# Fitting a nanobody to the helices of a PIN domain

A helical surface that mixes nonpolar and charged side chains poses a chemical problem: a binder must cover the greasy patches without stripping water from charges it cannot pair. The site studied here, on a bacterial PIN domain-containing protein, was such a surface, with a loop arginine alongside its helices. All structures and binding outcomes below were computed predictions, with no experimental measurements behind them.

Target sequence: MIGLDTNVLVRFLTQDDPLQSAQANAFIERQLSPAEPGIIGHIVLCEVGWVLSRAYGYSREQVADALGALLTCRDFQVESPDLGILALQDYRHGTADFSDYLLGRAHQRLGARYTVTFDRKAAEVSQFALLA

Starting nanobody (VHH): EVQLVESGGGLVQAGGSLRLSCAASGFTGPIEIMDWYRQAPGKQRVVVASILSNGRTAYSNSVKGRFTISRDNAKNTVYLQMNSLKPEDTAVYYCAAKDSTNRFRFKSYWGQGTQVTVSS

The two are predicted to dock like this:
């Protein structure tokens, strides 16, 4: 199995660089399979979400769709994908960053009753509580 | 025309079971993401379970171990088996589907909802 860095996935998703996007396509399409998947960690998943939103101006719907495509692709194996799925649904219906929702779900998996935050947007879901 | 029709809701005593169904029509192939949400009176709609086209499932902590999501691709139907029901599970349950429109884009569809009431 082979790990995928954020920039490889961004080239694949956006097709914004003729050379590097073609290289990413060729690698993902020719070398990855359900038997030999590409690994996507939570750090990379969050970075993809942030980069698409902040650097590429994707709407929340476009970011959610891109992350959903990574979670549904048979050639990828996402770290703890159930947490990613739940965080994605939180993201579609919320206003905070995807990484906030993944953090909240990951902390619950570790036994947290809630996560304290100064972020009012993240605190709209019960995984978080505002700190003062 | 795409339609999602939920069924199987009703009144049940605590500790009982129900099986919800969501029949999808108007889609040309397997739906990429199917979800069950619920909305209790005065509360926001929250996800309870998801199933992806690759078979991956996810459950909220409040239902994990008690609820099972599954799908029948031949009938284009998703199910929610709800066991060990509690009064806190009382809500309108909604089926949702997300289908691909192109490589990295989805369109979302919602059902009308079905009422589940769990008496103590």
């Amino acid at each position: 199995m082979i790990g995928l860095d954020t920039n490889v996935l961004v080239r694949f998703l956006t097709q914004d660089d003729p050379l590097q996007s073609a290289q990413a396509n060729a690698f993902i399409e020719r070398q990855l399979s359900p038997a030999e998947p590409g690994i996507i960690g939570h750090i990379v998943l969050c970075e993809v979400g942030w980069v698409l939103s902040r650097a590429y101006g994707y709407s929340r719907e476009q970011v959610a769709d891109a992350l959903g495509a990574l979670l549904t692709c048979r050639d990828f194996q996402v770290e703890s994908p159930d947490l990613g799925i739940l965080a994605l649904q939180d993201y579609r219906h919320g206003t905070a960053d995807f990484s906030d929702y993944l953090l909240g779900r990951a902390h619950q998996r570790l036994g947290a009753r809630y996560t304290v935050t100064f972020d009012r947007k993240a605190a709209e879901v019960s995984q978080f509580a505002l700190l003062a | 025309e795409v339609q999602l029709v939920e069924s199987g809701g009703g009144l049940v005593q605590a500790g009982g079971s129900l099986r919800l169904s969501c029949a999808a029509s108007g889609f040309t192939g397997p739906i990429e993401i199917m979800d069950w949400y619920r909305q209790a009176p005065g509360k926001q709609r929250v996800v309870v379970a998801s199933i992806l086209s690759n078979g991956r499932t996810a459950y909220s902590n409040s239902v994990k171990g008690r609820f099972t999501i599954s799908r029948d691709n031949a009938k284009n139907t998703v199910y929610l088996q709800m066991n060990s029901l509690k009064p806190e599970d009382t809500a309108v349950y909604y089926c949702a589907a997300k289908d691909s429109t192109n490589r990295f884009r989805f369109k979302s569809y919602w059902g009308q909802g079905t009422q589940v009431t769990v008496s103590s």

Numbering is sequential along each chain and follows no antibody scheme. In the starting model, the binder's CDR1 and CDR2 lay against target residues including T72, P81 and I85. CDR3 reached target F12, L13 and the helix around D65, while the framework met target Q89 and H93. Each mutant was compared with the template, meaning the best design up to that point.

## 1. F106->H

The change F106->H in the binder's CDR3 gave a far lower predicted affinity. Phenylalanine had rested against target D65, G68 and A69, with a backbone hydrogen bond to D65. The mutant could not be placed reliably on the target, perhaps because a smaller, more polar ring covered this stretch of helix poorly. The starting design remained the template.

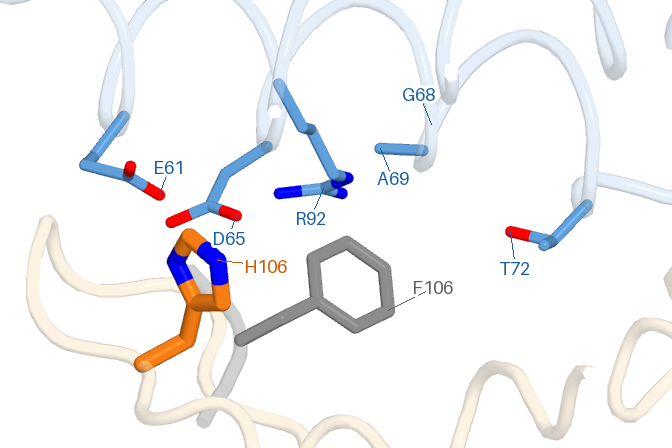
Binder F106->H, with the old side chain gray, the new one orange, and target residues including D65, G68 and A69 blue. Only one of the repeated predictions is pictured each time, with dashes for its possible hydrogen bonds; some don't hold up in repeat predictions, and the text doesn't count them.

## 2. N54->T

With N54->T in CDR2, the nanobody was predicted to bind more tightly, and this mutant became the template. Asparagine had only grazed target L71, T72 and R74, whereas threonine settled against R74. Its methyl group may have offered a better packing surface while its hydroxyl stayed compatible with water. The gain came despite the loss of a salt bridge between binder R103 and target E29.

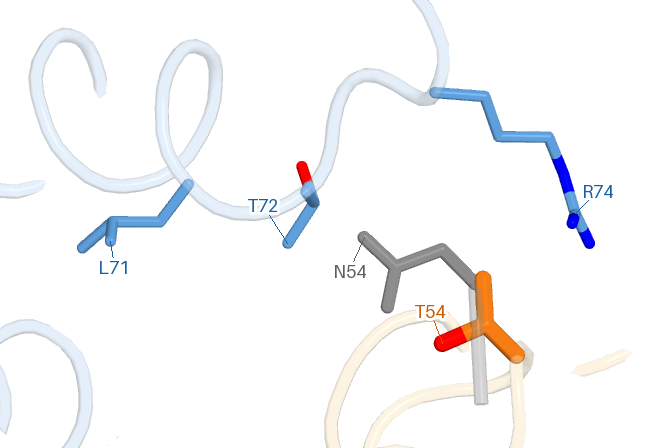
Binder N54->T beside target L71, T72 and R74.

## 3. F104->L

F104->L in CDR3 was far inferior by the score and was dropped. The ring had occupied a nonpolar patch formed by target F12, L13 and A69, and with leucine no dependable binding arrangement emerged. Since leucine is also hydrophobic, the patch probably required the reach or flat face of phenylalanine.

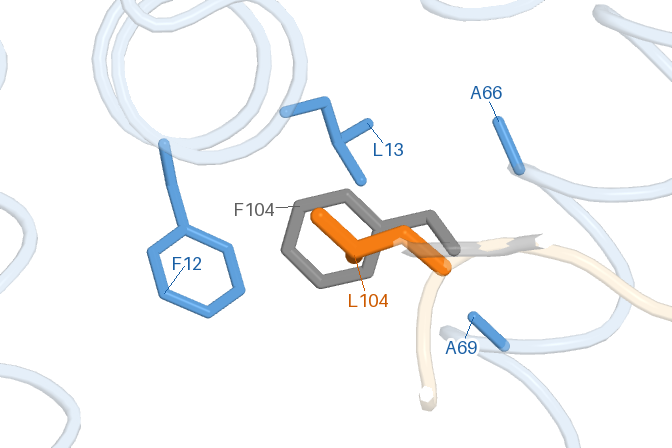
Binder F104->L with target F12, L13, A66 and A69.

## 4. F106->Q

Predicted affinity fell sharply with F106->Q, so the template kept its phenylalanine. The packing against target D65, G68 and A69 gave way to an uncertain complex. A flexible, polar amide was probably a poor cover for glycine and alanine, whose side chains offer no hydrogen bonds.

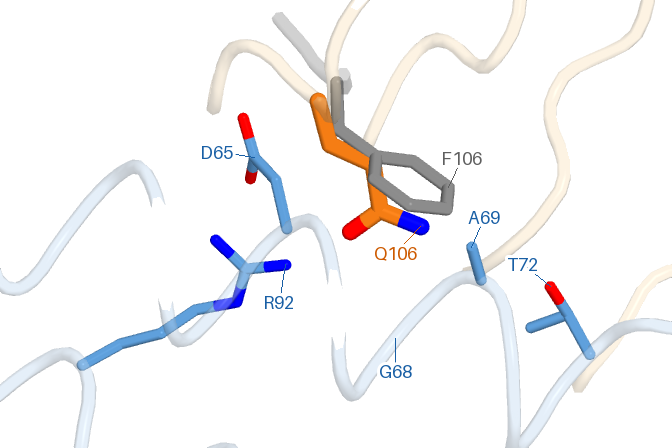
Binder F106->Q, laid onto the template's pose, near target D65, G68 and A69.

## 5. F106->K

The F106->K mutant was predicted to bind much more weakly and was set aside. Lysine might in principle have paired with target D65, but the model found no convincing placement for the binder. A positive charge apparently could not replace the ring's contact with target G68 and A69.

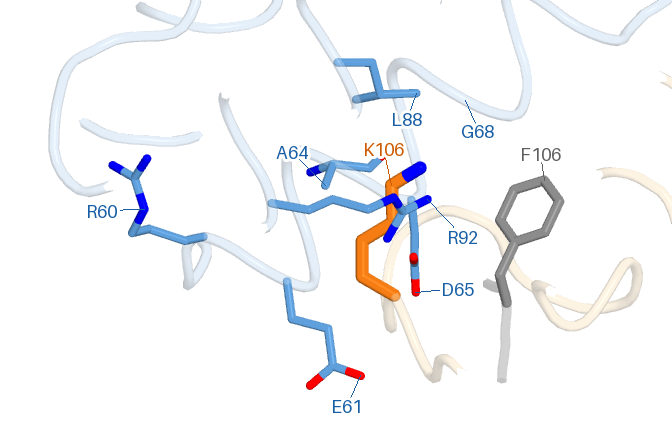
Binder F106->K, overlaid on the template's pose, with target E61, D65, G68 and R92.

## 6. F106->L

F106->L also left predicted affinity far below the template's and was not kept. Leucine preserved the nonpolar character of the residue facing target D65, G68 and A69, yet the binding geometry became uncertain. This suggested that shape mattered: glycine leaves a shallow spot on a helix, which a flat ring can cover more closely than a branched chain.

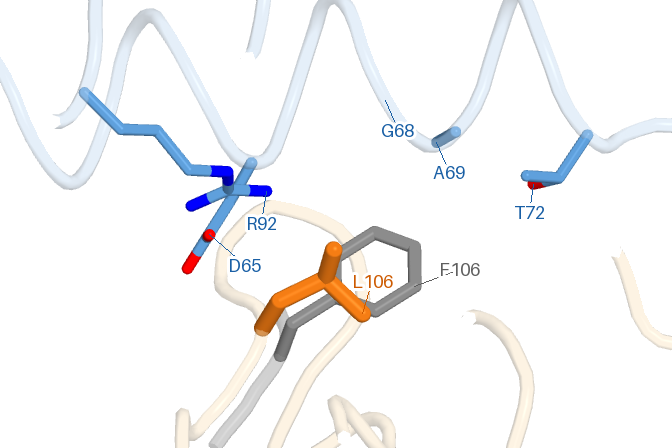
Binder F106->L, placed in the template's pose, beside target D65, G68 and A69.

## 7. A58->G

By the score, A58->G in CDR2 was greatly inferior, and alanine stayed. It had nestled against target D82, I85 and L86, while the glycine mutant had no well-defined position on the target. Removing the methyl group may have left a gap, made the binder's backbone more flexible, or both.

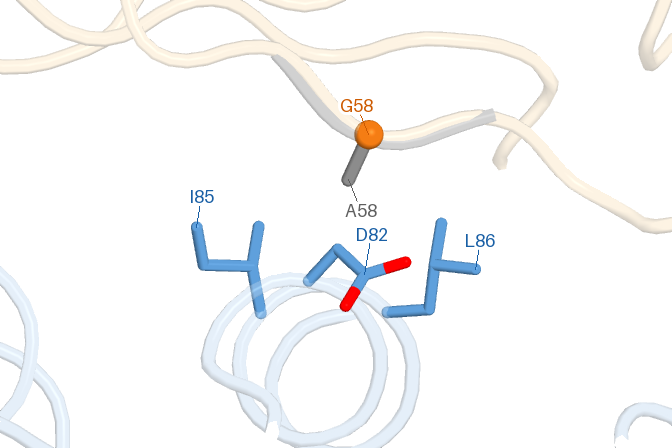
Binder A58->G, laid onto the template's pose, with target D82, I85 and L86.

## 8. R105->L

Much weaker binding was predicted for R105->L in CDR3, which was discarded. Arginine had both leaned on target D65 and formed a salt bridge with it. No reliable complex was obtained with leucine, plausibly because a hydrocarbon side chain could not compensate the carboxylate's charge.

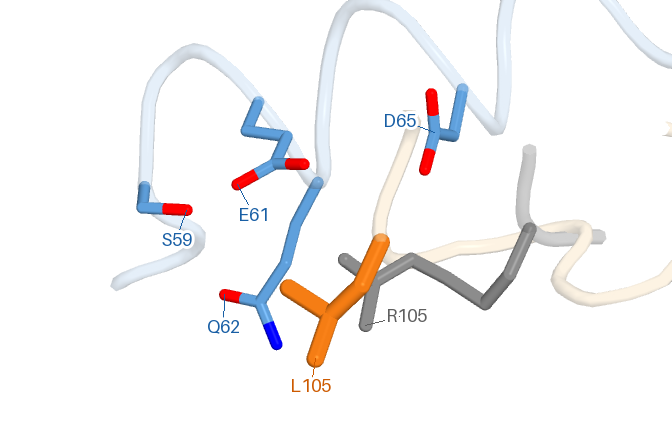
Binder R105->L, overlaid on the template's pose, near target E61, Q62 and D65.

## 9. R56->S

R56->S in CDR2 lowered predicted affinity steeply, leaving the template unchanged. Arginine had lain against target P81 and I85, both nonpolar, so its contribution may have come from the carbons of its long side chain. Short, polar serine offered little comparable surface, and the mutant's placement was unresolved.

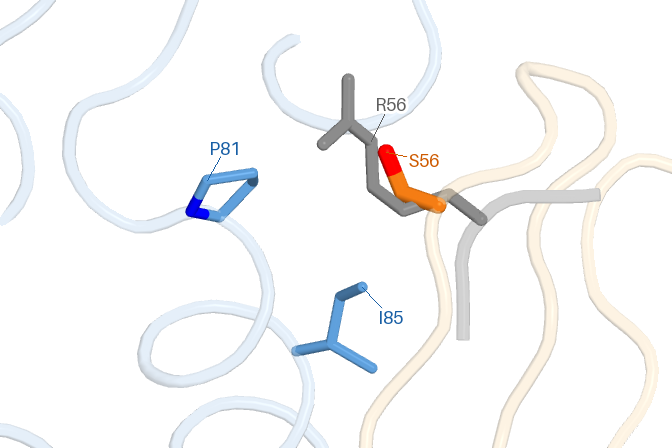
Binder R56->S beside target P81 and I85.

## 10. F104->Y

The F104->Y mutant was far inferior by the score and went no further. Tyrosine added only a hydroxyl to the ring that had contacted target F12, L13 and A69, but the model no longer settled on a trustworthy complex. The hydroxyl may have crowded the patch or been buried without a hydrogen-bond partner.

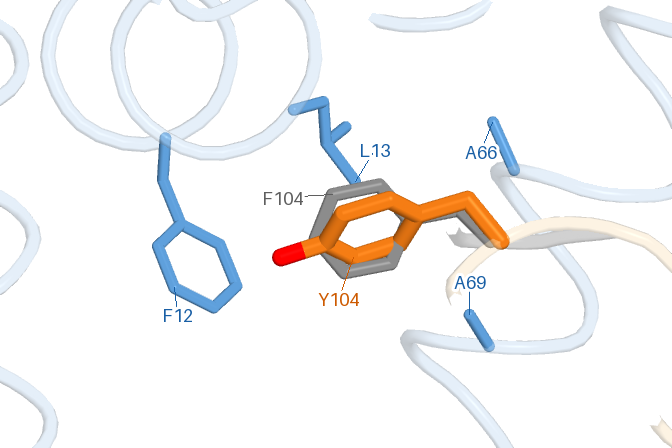
Binder F104->Y with target F12, L13, A66 and A69.

## 11. R56->V

R56->V raised predicted affinity and joined T54 in the new template. Where arginine had touched target P81 and I85, valine touched P81 and D82. Taken with the serine mutant, this suggested that the position needed nonpolar surface more than charge.

Nearby contacts shifted too. Binder S53 gained a backbone hydrogen bond to target R74, binder T54 moved its packing from R74 to target T72, and binder A58 lost contact with target I85. Some of the benefit may therefore have come from reseating the loop.

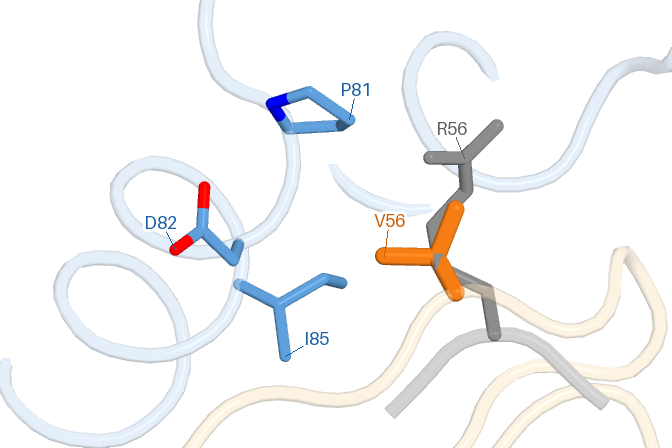
Binder R56->V with target P81, D82 and I85.

## 12. S53->Y

With S53->Y in CDR2, the nanobody was predicted to bind more weakly, so serine was retained. Tyrosine lay against target R74, replacing the backbone hydrogen bond to that residue. Binder T54 also lost target T72, although binder A58 regained target I85. The bulky ring seemed to cost more in loop positioning than it returned in packing.

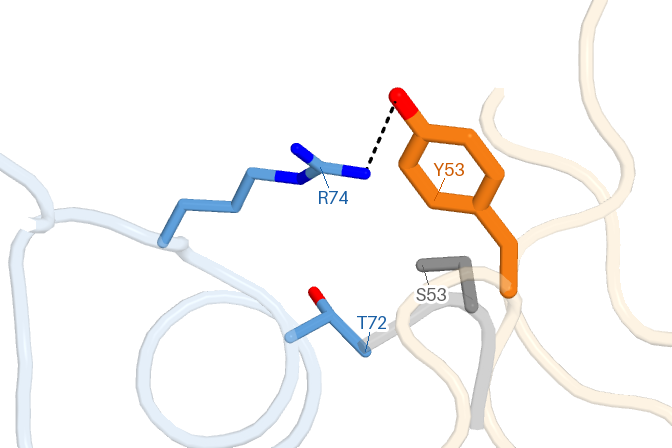
Binder S53->Y beside target T72 and R74.

## 13. T54->D

Predicted affinity was lower for T54->D, and the change was not adopted. Threonine had rested on target T72, whereas aspartate only brushed target R74 despite their opposite charges. Binder S53 lost its hydrogen bond to R74 and binder V56 lost target P81, while binder A58 recovered target I85. Like the original asparagine, aspartate lacked the methyl group that probably helped threonine fit.

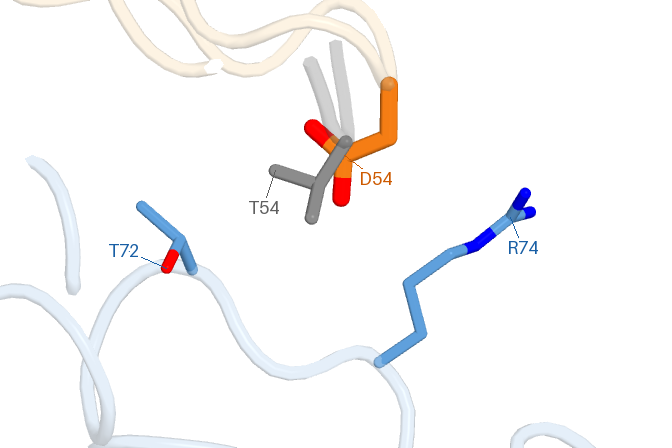
Binder T54->D near target T72 and R74.

## 14. F104->W

F104->W was predicted to bind far more weakly than the template and was rejected. Tryptophan still contacted target F12, L13 and A69, so the contacts alone did not explain the drop. The larger ring system may have fitted with strain, since touching the same residues does not guarantee an equally good fit.

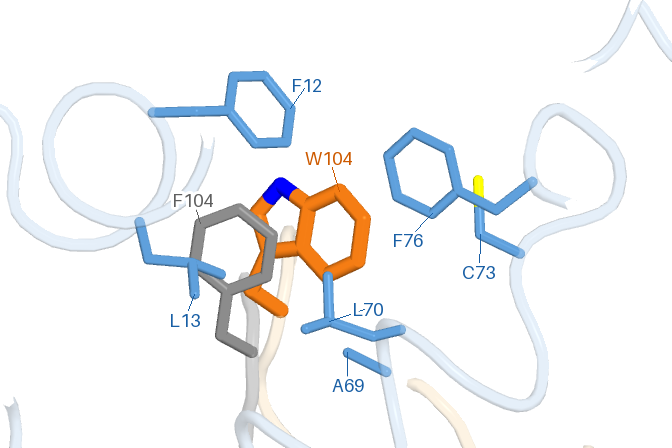
Binder F104->W among target F12, L13, A69, L70, C73 and F76.

## 15. F106->K

Repeated on the template that now carried V56, F106->K was again far inferior by the score and was left out. Phenylalanine had still covered target D65, G68 and A69, and lysine again yielded no credible complex. The change in CDR2 evidently had not made the CDR3 ring dispensable.

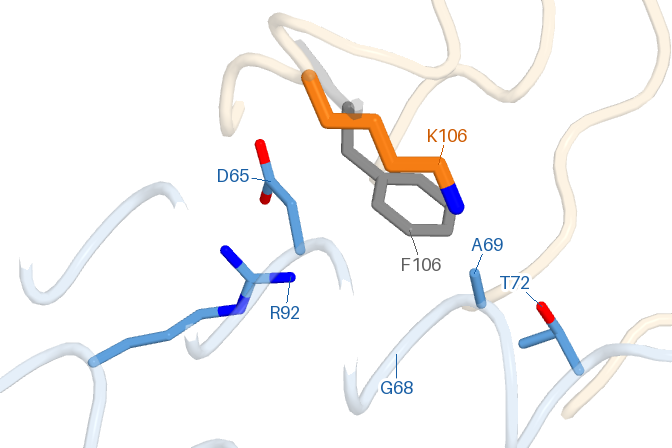
Binder F106->K, laid onto the template's pose, with target D65, G68, A69, T72 and R92.

## 16. F106->N

A large fall in predicted affinity followed F106->N, and the template stood. The ring's contacts with target D65, G68 and A69 had no clear counterpart, because the mutant could not be positioned with confidence. Asparagine was probably too short and too polar to cover the same surface.

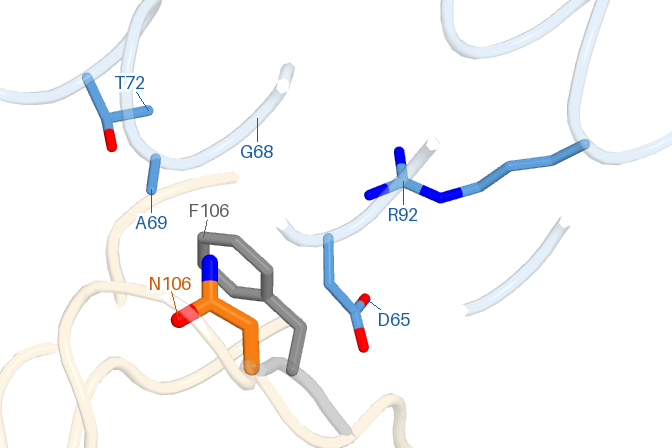
Binder F106->N beside target D65, G68 and A69.

## 17. D99->E

D99->E in CDR3 was superior by the score and was carried forward. Neither aspartate nor glutamate made a persistent contact with the target, so the interface offered no direct explanation. The extra methylene preserved the charge and might have influenced the loop's conformation.

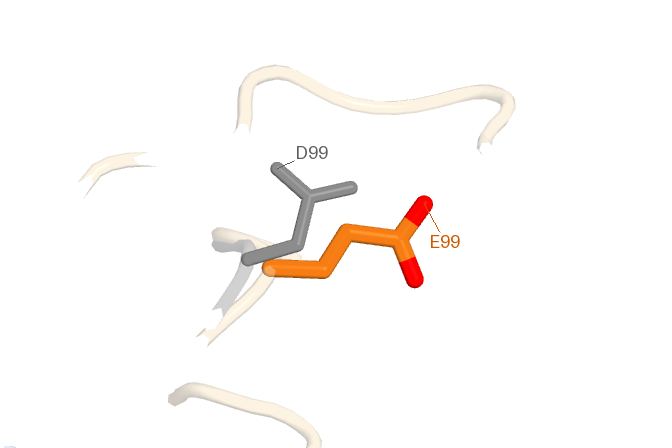
Binder D99->E, with no target residue close enough to be drawn.

## The resulting design and what the target wants

The best design of the series combined N54->T, R56->V and D99->E. Its predicted affinity was far higher than that of the start, and its interface was modelled with confidence.

Final sequence: EVQLVESGGGLVQAGGSLRLSCAASGFTGPIEIMDWYRQAPGKQRVVVASILSTGVTAYSNSVKGRFTISRDNAKNTVYLQMNSLKPEDTAVYYCAAKESTNRFRFKSYWGQGTQVTVSS

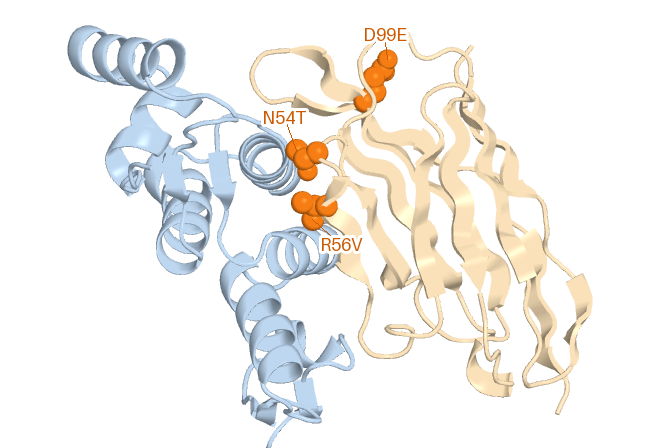
The whole final complex, with the target pale blue, the binder pale orange, and side chains that differ from the start as orange spheres.

In CDR3, the predictions favored binder F104 against target F12, L13 and A69, binder R105 paired with target D65, and binder F106 across target D65, G68 and A69. They also preferred glutamate to aspartate at binder position 99, for reasons the contacts left open.

In CDR2, they favored compact side chains: binder S53 with its backbone bonded to target R74, binder T54 on target T72, binder V56 on target P81, and binder A58 against target D82 and L86. The final model also placed binder I33 and L52 against target T72 and I85, and binder Y37 in hydrogen bonds with target Q89 and H93, but these positions were never varied.

Overall, the predictions favored two phenylalanines flanking an arginine in CDR3, supported by a closely fitting CDR2. They argued against smaller, larger or more polar replacements for binder F104, polar or aliphatic replacements for F106, and exchanging the charge of R105 for leucine. In the binder's CDR2, the changes to avoid were a bulky ring at 53, aspartate at 54, and loss of nonpolar surface at 56 or 58.